# Reading a nanobody interface on a monooxygenase, substitution by substitution

The starting design is a nanobody (VHH) that sits with all three CDR loops against a largely helical patch of its target, a monooxygenase.

Target sequence: MYGLTVRWSLADAPADVEEQLRNYVHDTSLARFTGMPGLRFKTWRMRPGEWFEGTYVFATARARDDFAADFAAKAADSPGSRIIGAPPAHQETFEVVAVAEGGEGFSAGPGPALAPSDDHEH

Starting nanobody: QVQLVESGGGLVQAGGSLRLSCAASGFTASIVLTGWYRQAPGKEREFVAAIDKLFGNTYYADSVKGRFTISRDNAKNTVYLQMNSLKPEDTAVYYCAVDLMFIKPREEDMDYWGQGTQVTVSS

Predicted complex (target, then binder):
Amino acid sequence: MYGLTVRWSLADAPADVEEQLRNYVHDTSLARFTGMPGLRFKTWRMRPGEWFEGTYVFATARARDDFAADFAAKAADSPGSRIIGAPPAHQETFEVVAVAEGGEGFSAGPGPALAPSDDHEH
Amino acid sequence: QVQLVESGGGLVQAGGSLRLSCAASGFTASIVLTGWYRQAPGKEREFVAAIDKLFGNTYYADSVKGRFTISRDNAKNTVYLQMNSLKPEDTAVYYCAVDLMFIKPREEDMDYWGQGTQVTVSS
């Protein structure tokens, strides 16, 4: 399987960038990649204050390479880049040697949500 | 089932006005950008206007700036193109298109297209 990681730094990002990114993922990006041809799955990952990342697992090298080239050419125009105020810090491809499904299975969809007066998680 | 439905096309005299609507249905996520494109007989399809849903940025082709206004109604999930001071060269089929990923209009990035609505401007 064929991996791609796109990572942004959050070091110089606006205040509340994490909430904005959680909302963007929840409201827009999740559905964009749900059912996408050529994609096995995507995770959105974040370490608050440090980085935000999309990690993709594609079925074929062609699907990965086509997506990666197109995204690299247009990365500044992604909503993530606009929210963060910078394009991705790096983009890399890798081999996915294996994927195992644990006993709890996969749970597609957003992470747990909190009340509006609390931090949002996705 | 995602759908884009255009309406508001028709025949109008030069100097007149029309308002096109693009109603989106069946989308589970927020649309990132809605654009209008047009194609006149014997010509390539060209960009007219776009609006992003997330930040409210608007984009216009130079040929329509000051005459056309794009706007959105999030409650109705509908984008409008107000076309004022219409000219015979505005005669075309107008297509609504949406991009689920990028906030800058690029024709090749449009994920879904409507069927088009005819606008005819008589002299």

Numbering runs sequentially along each chain and follows no antibody scheme. All structures and binding effects here are computed, and only experiments could confirm them.

CDR1 lies against target D27, A31 and P79. In CDR2, binder L54 and F55 cover target Y24, P79, R82 and I83. CDR3 places M101 among target F33, F67 and F71, while binder I103 makes a main-chain hydrogen bond with D77 in a target loop. Binder R106, D109 and D111 form salt bridges with target D77, K74 and R32, respectively. This is the first working design, and each round is compared with the working design of the moment.

## 1. F55L

The binder is altered by F55L in CDR2, and its predicted grip is greatly loosened. F55 rests on target R82 and I83, whereas the leucine variant cannot be placed reliably on the target. Leucine is still hydrophobic, so the likely loss is the ring's reach and flat face, which suit packing along an arginine. F55 stays.

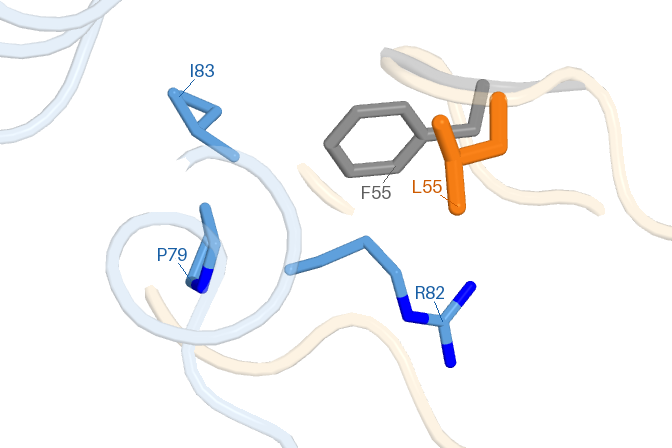
F55L laid onto the earlier design's pose, with the old side chain gray, the new one orange and target P79, R82 and I83 blue. Only one of the repeated predictions is pictured each time, with dashes for its possible hydrogen bonds; some don't hold up in repeat predictions, and the text doesn't count them.

## 2. F55V

For F55V, the computed call is far worse. Valine is shorter still and branches next to the backbone, so it probably cannot span the distance to target R82 and I83. Again no convincing complex emerges, which suggests that hydrophobicity alone is insufficient here. The working design keeps phenylalanine.

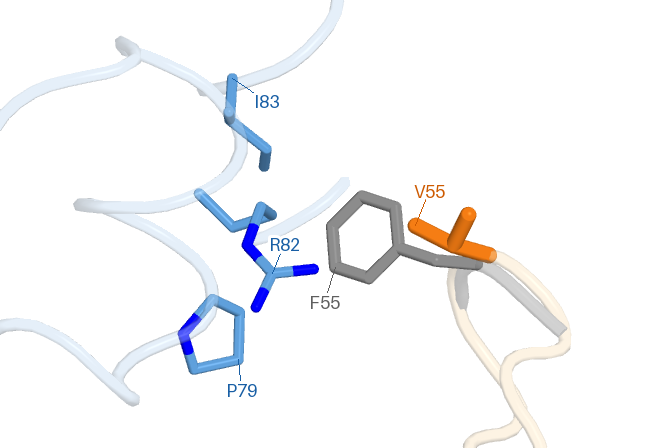
F55V superimposed on the earlier pose, beside target P79, R82 and I83.

## 3. E108D

E108D in CDR3 seems not to matter for predicted binding. Binder E108 only grazes target K74, and the shorter aspartate has no lasting contact. Packing also drops away between binder F102 and target D77, and between binder D109 and target K74, at no evident cost. The position looks peripheral, and the substitution is not kept.

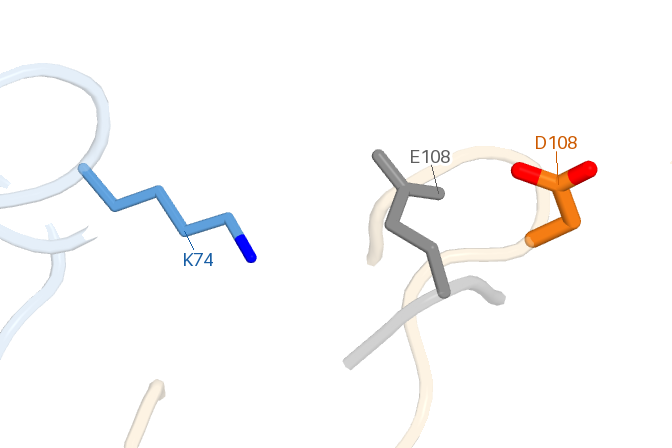
E108D next to target K74.

## 4. D109G

With D109G, the modelled hold on the target becomes much weaker. Binder D109 lies against target K74 and forms a salt bridge with it, although it also sits near the like-charged target D70. Glycine removes both attraction and repulsion, and the variant has no dependable pose. The salt bridge may be worth more than the repulsion costs, or glycine may make CDR3 too flexible. D109 remains.

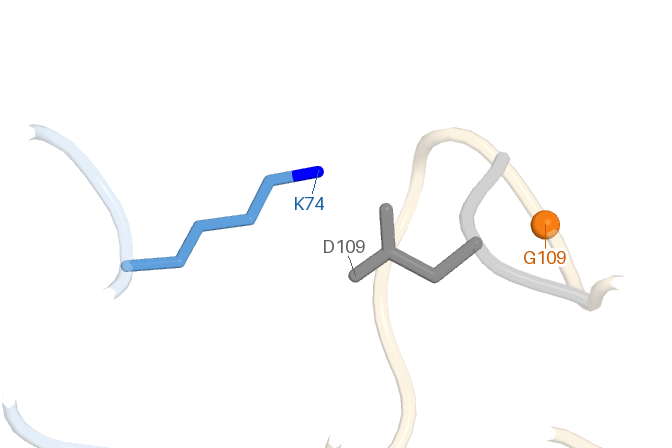
D109G overlaid on the earlier pose, with target K74.

## 5. L54Q, N57L and R106K

On L54Q, N57L and R106K together, the predicted verdict is far worse. Beforehand, binder L54 nestles against target Y24 and P79, N57 brushes target R82, and R106 pairs with target D77 while leaning on target K74. Afterwards, the binding geometry is uncertain. Glutamine brings a polar amide to a hydrophobic contact, and lysine keeps the charge but loses arginine's broad hydrogen-bonding group. Either could hurt, but the three effects cannot be separated, and none is carried forward.

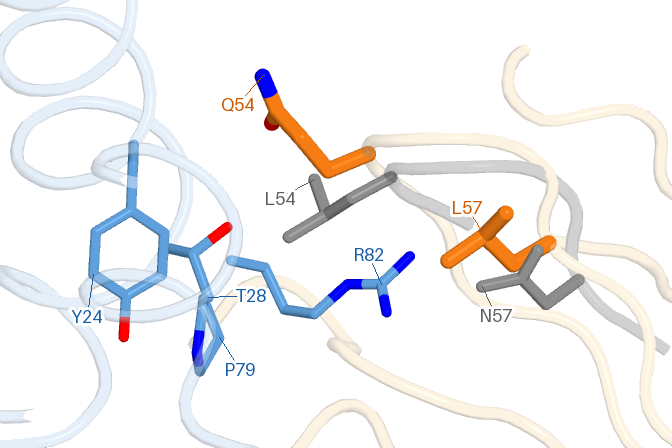
L54Q and N57L with target Y24, T28, P79 and R82.

## 6. T28R

T28R in CDR1 appears to make little difference to computed binding. Threonine and arginine both just skim target A31. A much larger, charged side chain presumably fits because it can extend into solvent, where it gains no partner. The working design retains T28.

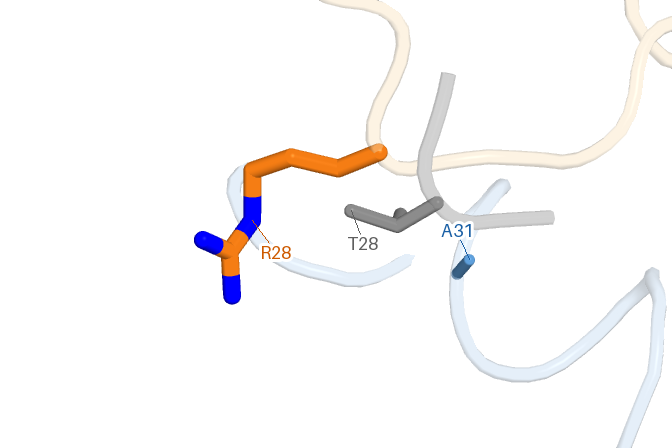
Binder T28R near target A31.

## 7. A29L, L54I and R106E

The binder takes on A29L, L54I and R106E, and its expected grip slackens sharply. In the working design, A29 meets target A31, L54 meets target Y24 and P79, and R106 bridges to target D77. The variant has no trustworthy placement. Putting an acid opposite target D77 is a plausible cause, though extra bulk at 29 or altered branching at 54 could contribute. All three are dropped.

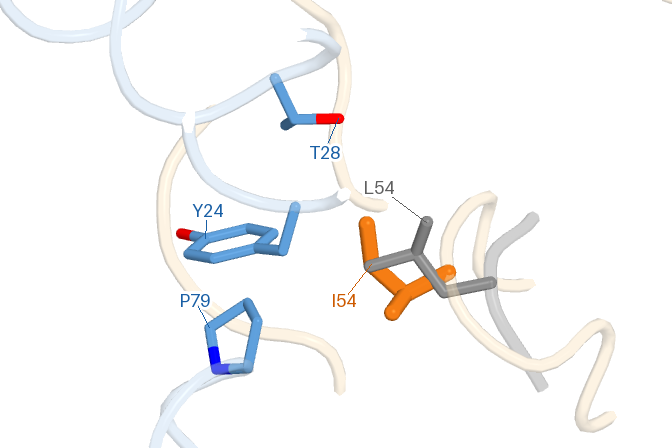
L54I with target Y24, T28 and P79.

## 8. K53R

For K53R in CDR2, the computed call is better. Neither lysine nor arginine holds a steady contact with the target, so the contacts do not explain the gain. An effect on the loop's own shape is possible but unproven. R53 joins the working design.

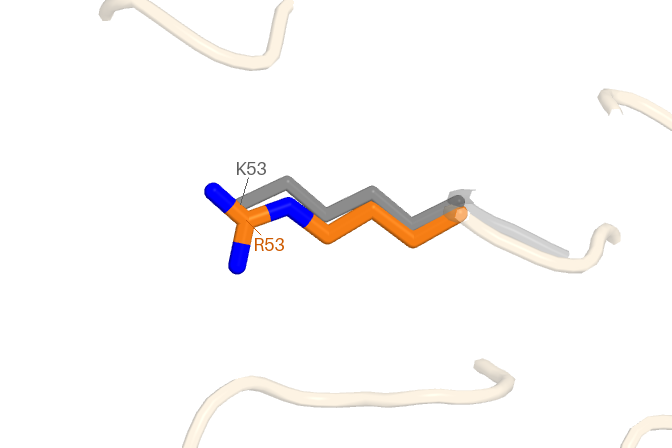
K53R, with no target residue close enough to be drawn.

## 9. I103Y

I103Y seems to hurt predicted binding badly. Binder I103 fits against target D77, P79 and R82, and its backbone bonds to that of target D77. With tyrosine, no clear bound arrangement is found. The long ring may crowd this spot and pull the two backbones apart, since even a main-chain bond depends on the side chain fitting. I103 stays.

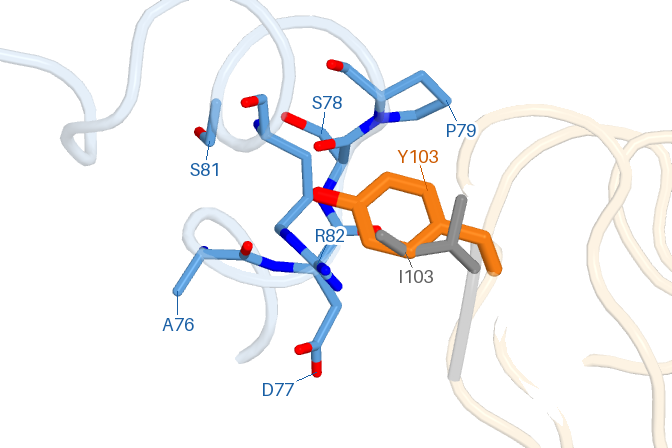
I103Y laid onto the earlier pose, among target residues including D77, S78, P79 and R82.

## 10. L100W

L100W alters CDR3 and leaves the modelled grip about as it was. Tryptophan lies against target R32, just as leucine does. Elsewhere, binder R53 gains a hydrogen bond to target T28 and binder V32 gains packing with target P79, while binder A29 loses target A31 and binder S30 loses target D27 and T28. These shifts may roughly cancel. There is evidently room for bulk, but the working design keeps L100.

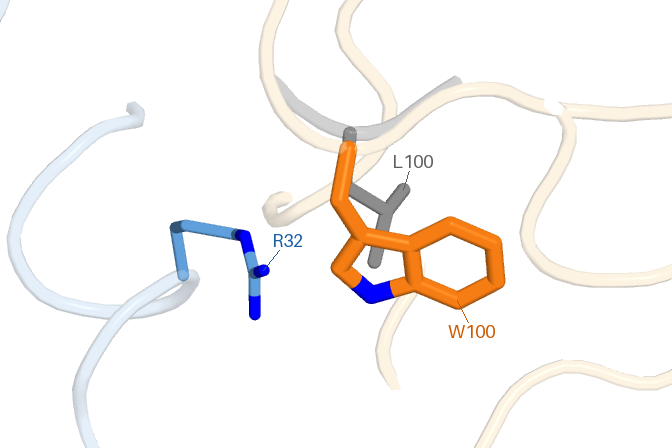
L100W beside target R32.

## 11. F55I, F102Y and I103S

The prediction for F55I, F102Y and I103S combined is far worse. Binder F55 and I103 both contact target P79 and R82, while F102 rests on target F71, K74 and D77. The triple variant cannot be positioned with confidence. Losing the ring at 55 echoes rounds 1 and 2, and serine would give up much of the packing at 103, but this round cannot assign blame to any one substitution. The set is discarded.

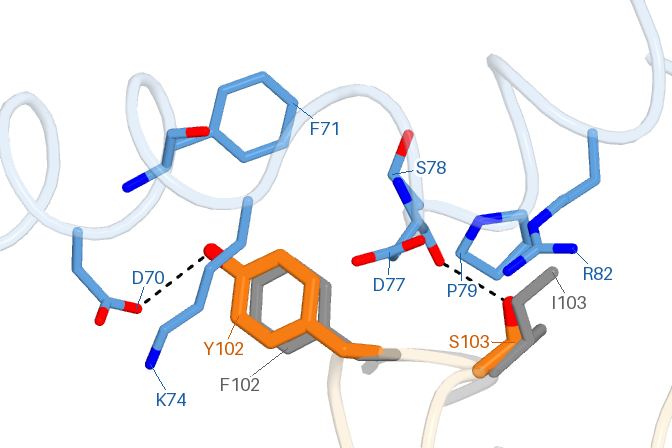
F102Y and I103S amid target residues including F71, K74, D77, P79 and R82.

## 12. R106D

R106D looks very damaging to computed binding. Arginine lies along target K74 and forms a salt bridge with target D77, whereas the aspartate variant has no well-defined pose. A short acid would offer less packing and face a like charge. This single change supports the suspicion about R106E in round 7, and R106 is retained.

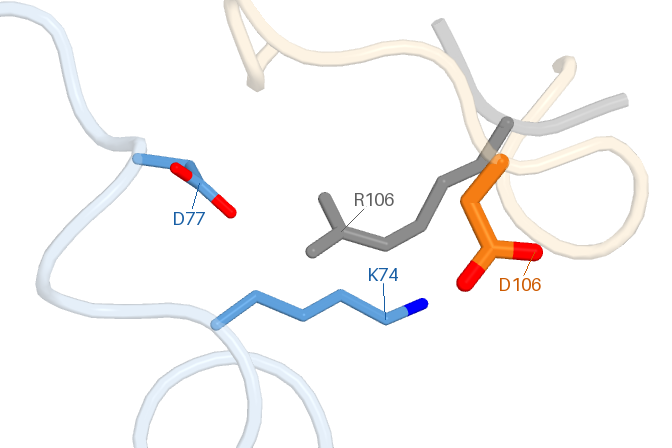
R106D with target K74 and D77.

## 13. F102E

The binder is changed by F102E, and its predicted hold is greatly weakened. The F102 ring sits against target F71, K74 and D77, and with glutamate no reliable complex is obtained. Target K74 might seem a good partner for an acid, but target D70 and D77 are also close. Repulsion and lost aromatic packing probably outweigh any attraction. The substitution is rejected.

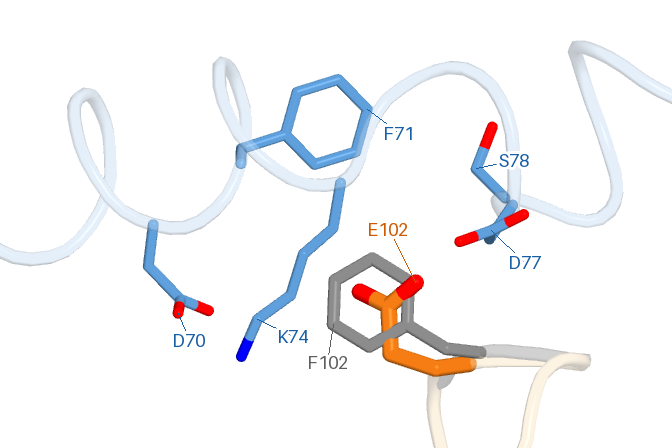
F102E overlaid on the earlier pose, with target D70, F71, K74, D77 and S78.

## 14. F102Y

For F102Y alone, the computed call is better. Tyrosine preserves the ring's contacts with target F71, K74 and D77 and adds a hydrogen bond to target D70. Its hydroxyl can donate to a carboxylate without bringing a charge, which likely explains the contrast with glutamate. The same substitution is part of round 11, so its companions there probably mask a useful change. Y102 enters the working design.

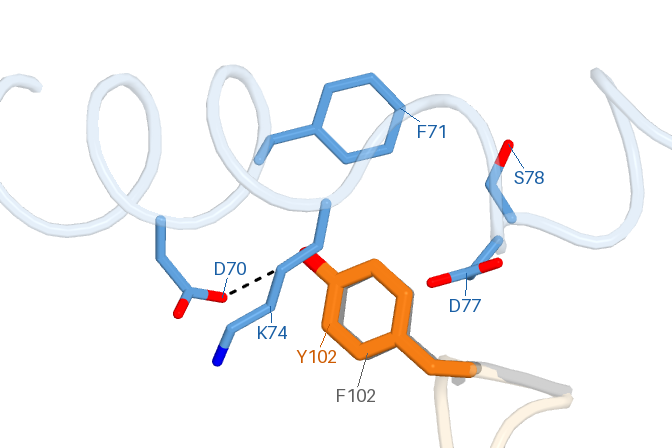
F102Y with target D70, F71, K74, D77 and S78.

## 15. T28M, I103E and R106W

T28M, I103E and R106W together seem to harm modelled binding severely. Binder T28 has only a glancing contact with target A31, but I103 and R106 both engage target D77. The variant's placement is unresolved. Glutamate would put an acid beside that aspartate just as tryptophan removes its positive partner, making these two the likelier causes, although neither is isolated. The working design is unchanged.

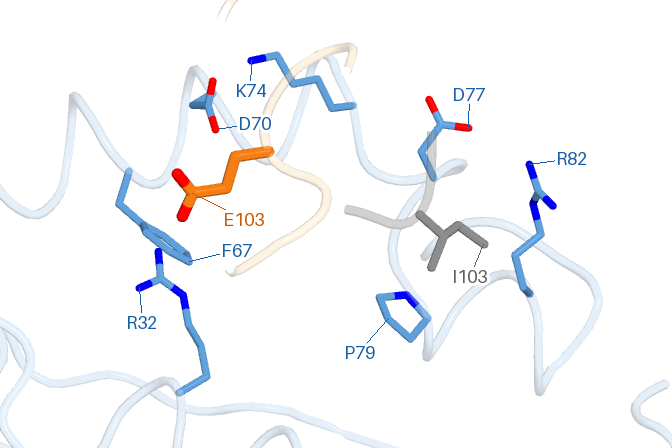
I103E laid onto the earlier pose, with target residues including K74, D77, P79 and R82.

## 16. D52E, N57R and L100T

The binder receives D52E, N57R and L100T, and its predicted grip tightens. Binder D52 has no stable contact, but the longer E52 reaches target R82 to form a salt bridge. Where L100 only rests against target R32, T100 adds hydrogen bonds, including one involving backbone. R57 looks less favorable, since it replaces a faint contact with a positive charge near target R82.

The surroundings adjust too. Binder S30 trades target D27 and T28 for target A31 and R32, binder A29 leaves target A31, and binder M101 picks up target R32. The new polar bonds plausibly outweigh the repulsion, but the credit belongs to the group, and all three are carried forward.

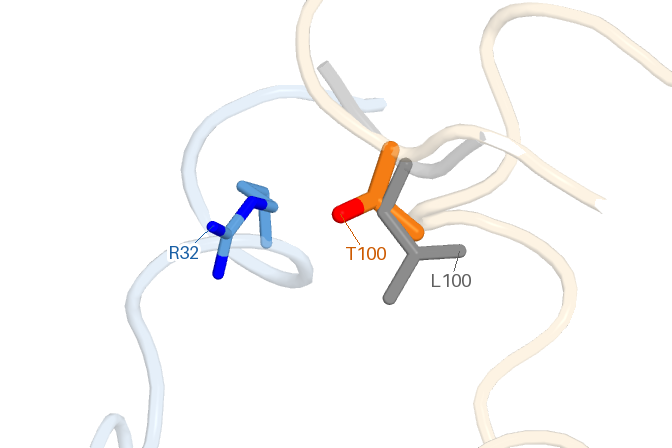
L100T beside target R32.

## 17. G56S

On G56S in CDR2, the computed verdict is better. Neither residue makes a persistent target contact, so the contacts offer no explanation. Serine is less flexible than glycine and might steady the loop next to binder F55, but that is conjecture. S56 is kept.

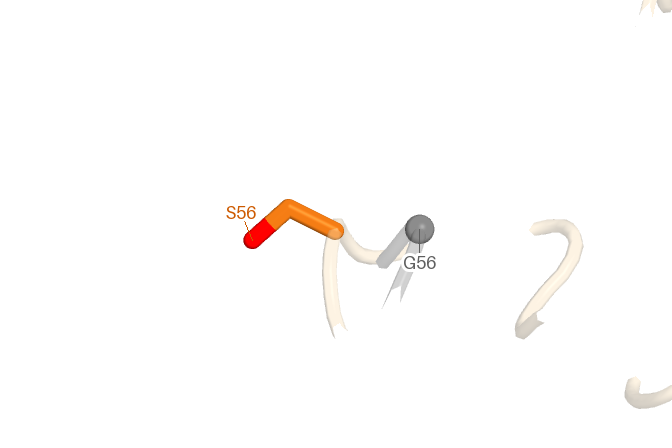
G56S, with no target residue near enough to be shown.

## The resulting design and what the target favors

The best design overall carries D52E, K53R, G56S, N57R, L100T and F102Y. It is predicted to bind far better than the starting nanobody, and its interface is modelled with confidence.

Final nanobody: QVQLVESGGGLVQAGGSLRLSCAASGFTASIVLTGWYRQAPGKEREFVAAIERLFSRTYYADSVKGRFTISRDNAKNTVYLQMNSLKPEDTAVYYCAVDTMYIKPREEDMDYWGQGTQVTVSS

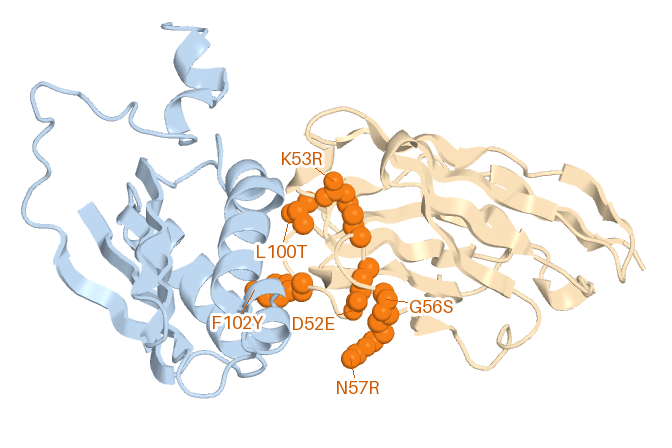
The whole final complex, with the target pale blue, the binder pale orange and the side chains that differ from the start as orange spheres.

The predictions favor a closely fitted hydrophobic center built from CDR2 and CDR3. Binder position 55 does best with its aromatic ring over target P79, R82 and I83, and position 103 with isoleucine beside the backbone bond to target D77. At 102, tyrosine is preferred, combining ring packing with a hydrogen bond to target D70. Binder L54 and M101 complete this surface, though L54 is never changed alone and M101 is never changed at all.

Around that center, the models favor complementary polar partners: binder R106 for target D77 and binder D109 for target K74. Binder E52 facing target R82 and T100 facing target R32 are supported only as a package with R57. Binder R53 and S56 are also favored despite lacking steady contacts, while the single substitutions at peripheral positions 28 and 108 bring no predicted gain.

The changes to avoid, according to these predictions, are smaller aliphatic residues at 55, an acid at 102 or 106, bulky or polar replacements at 103, and glycine at 109.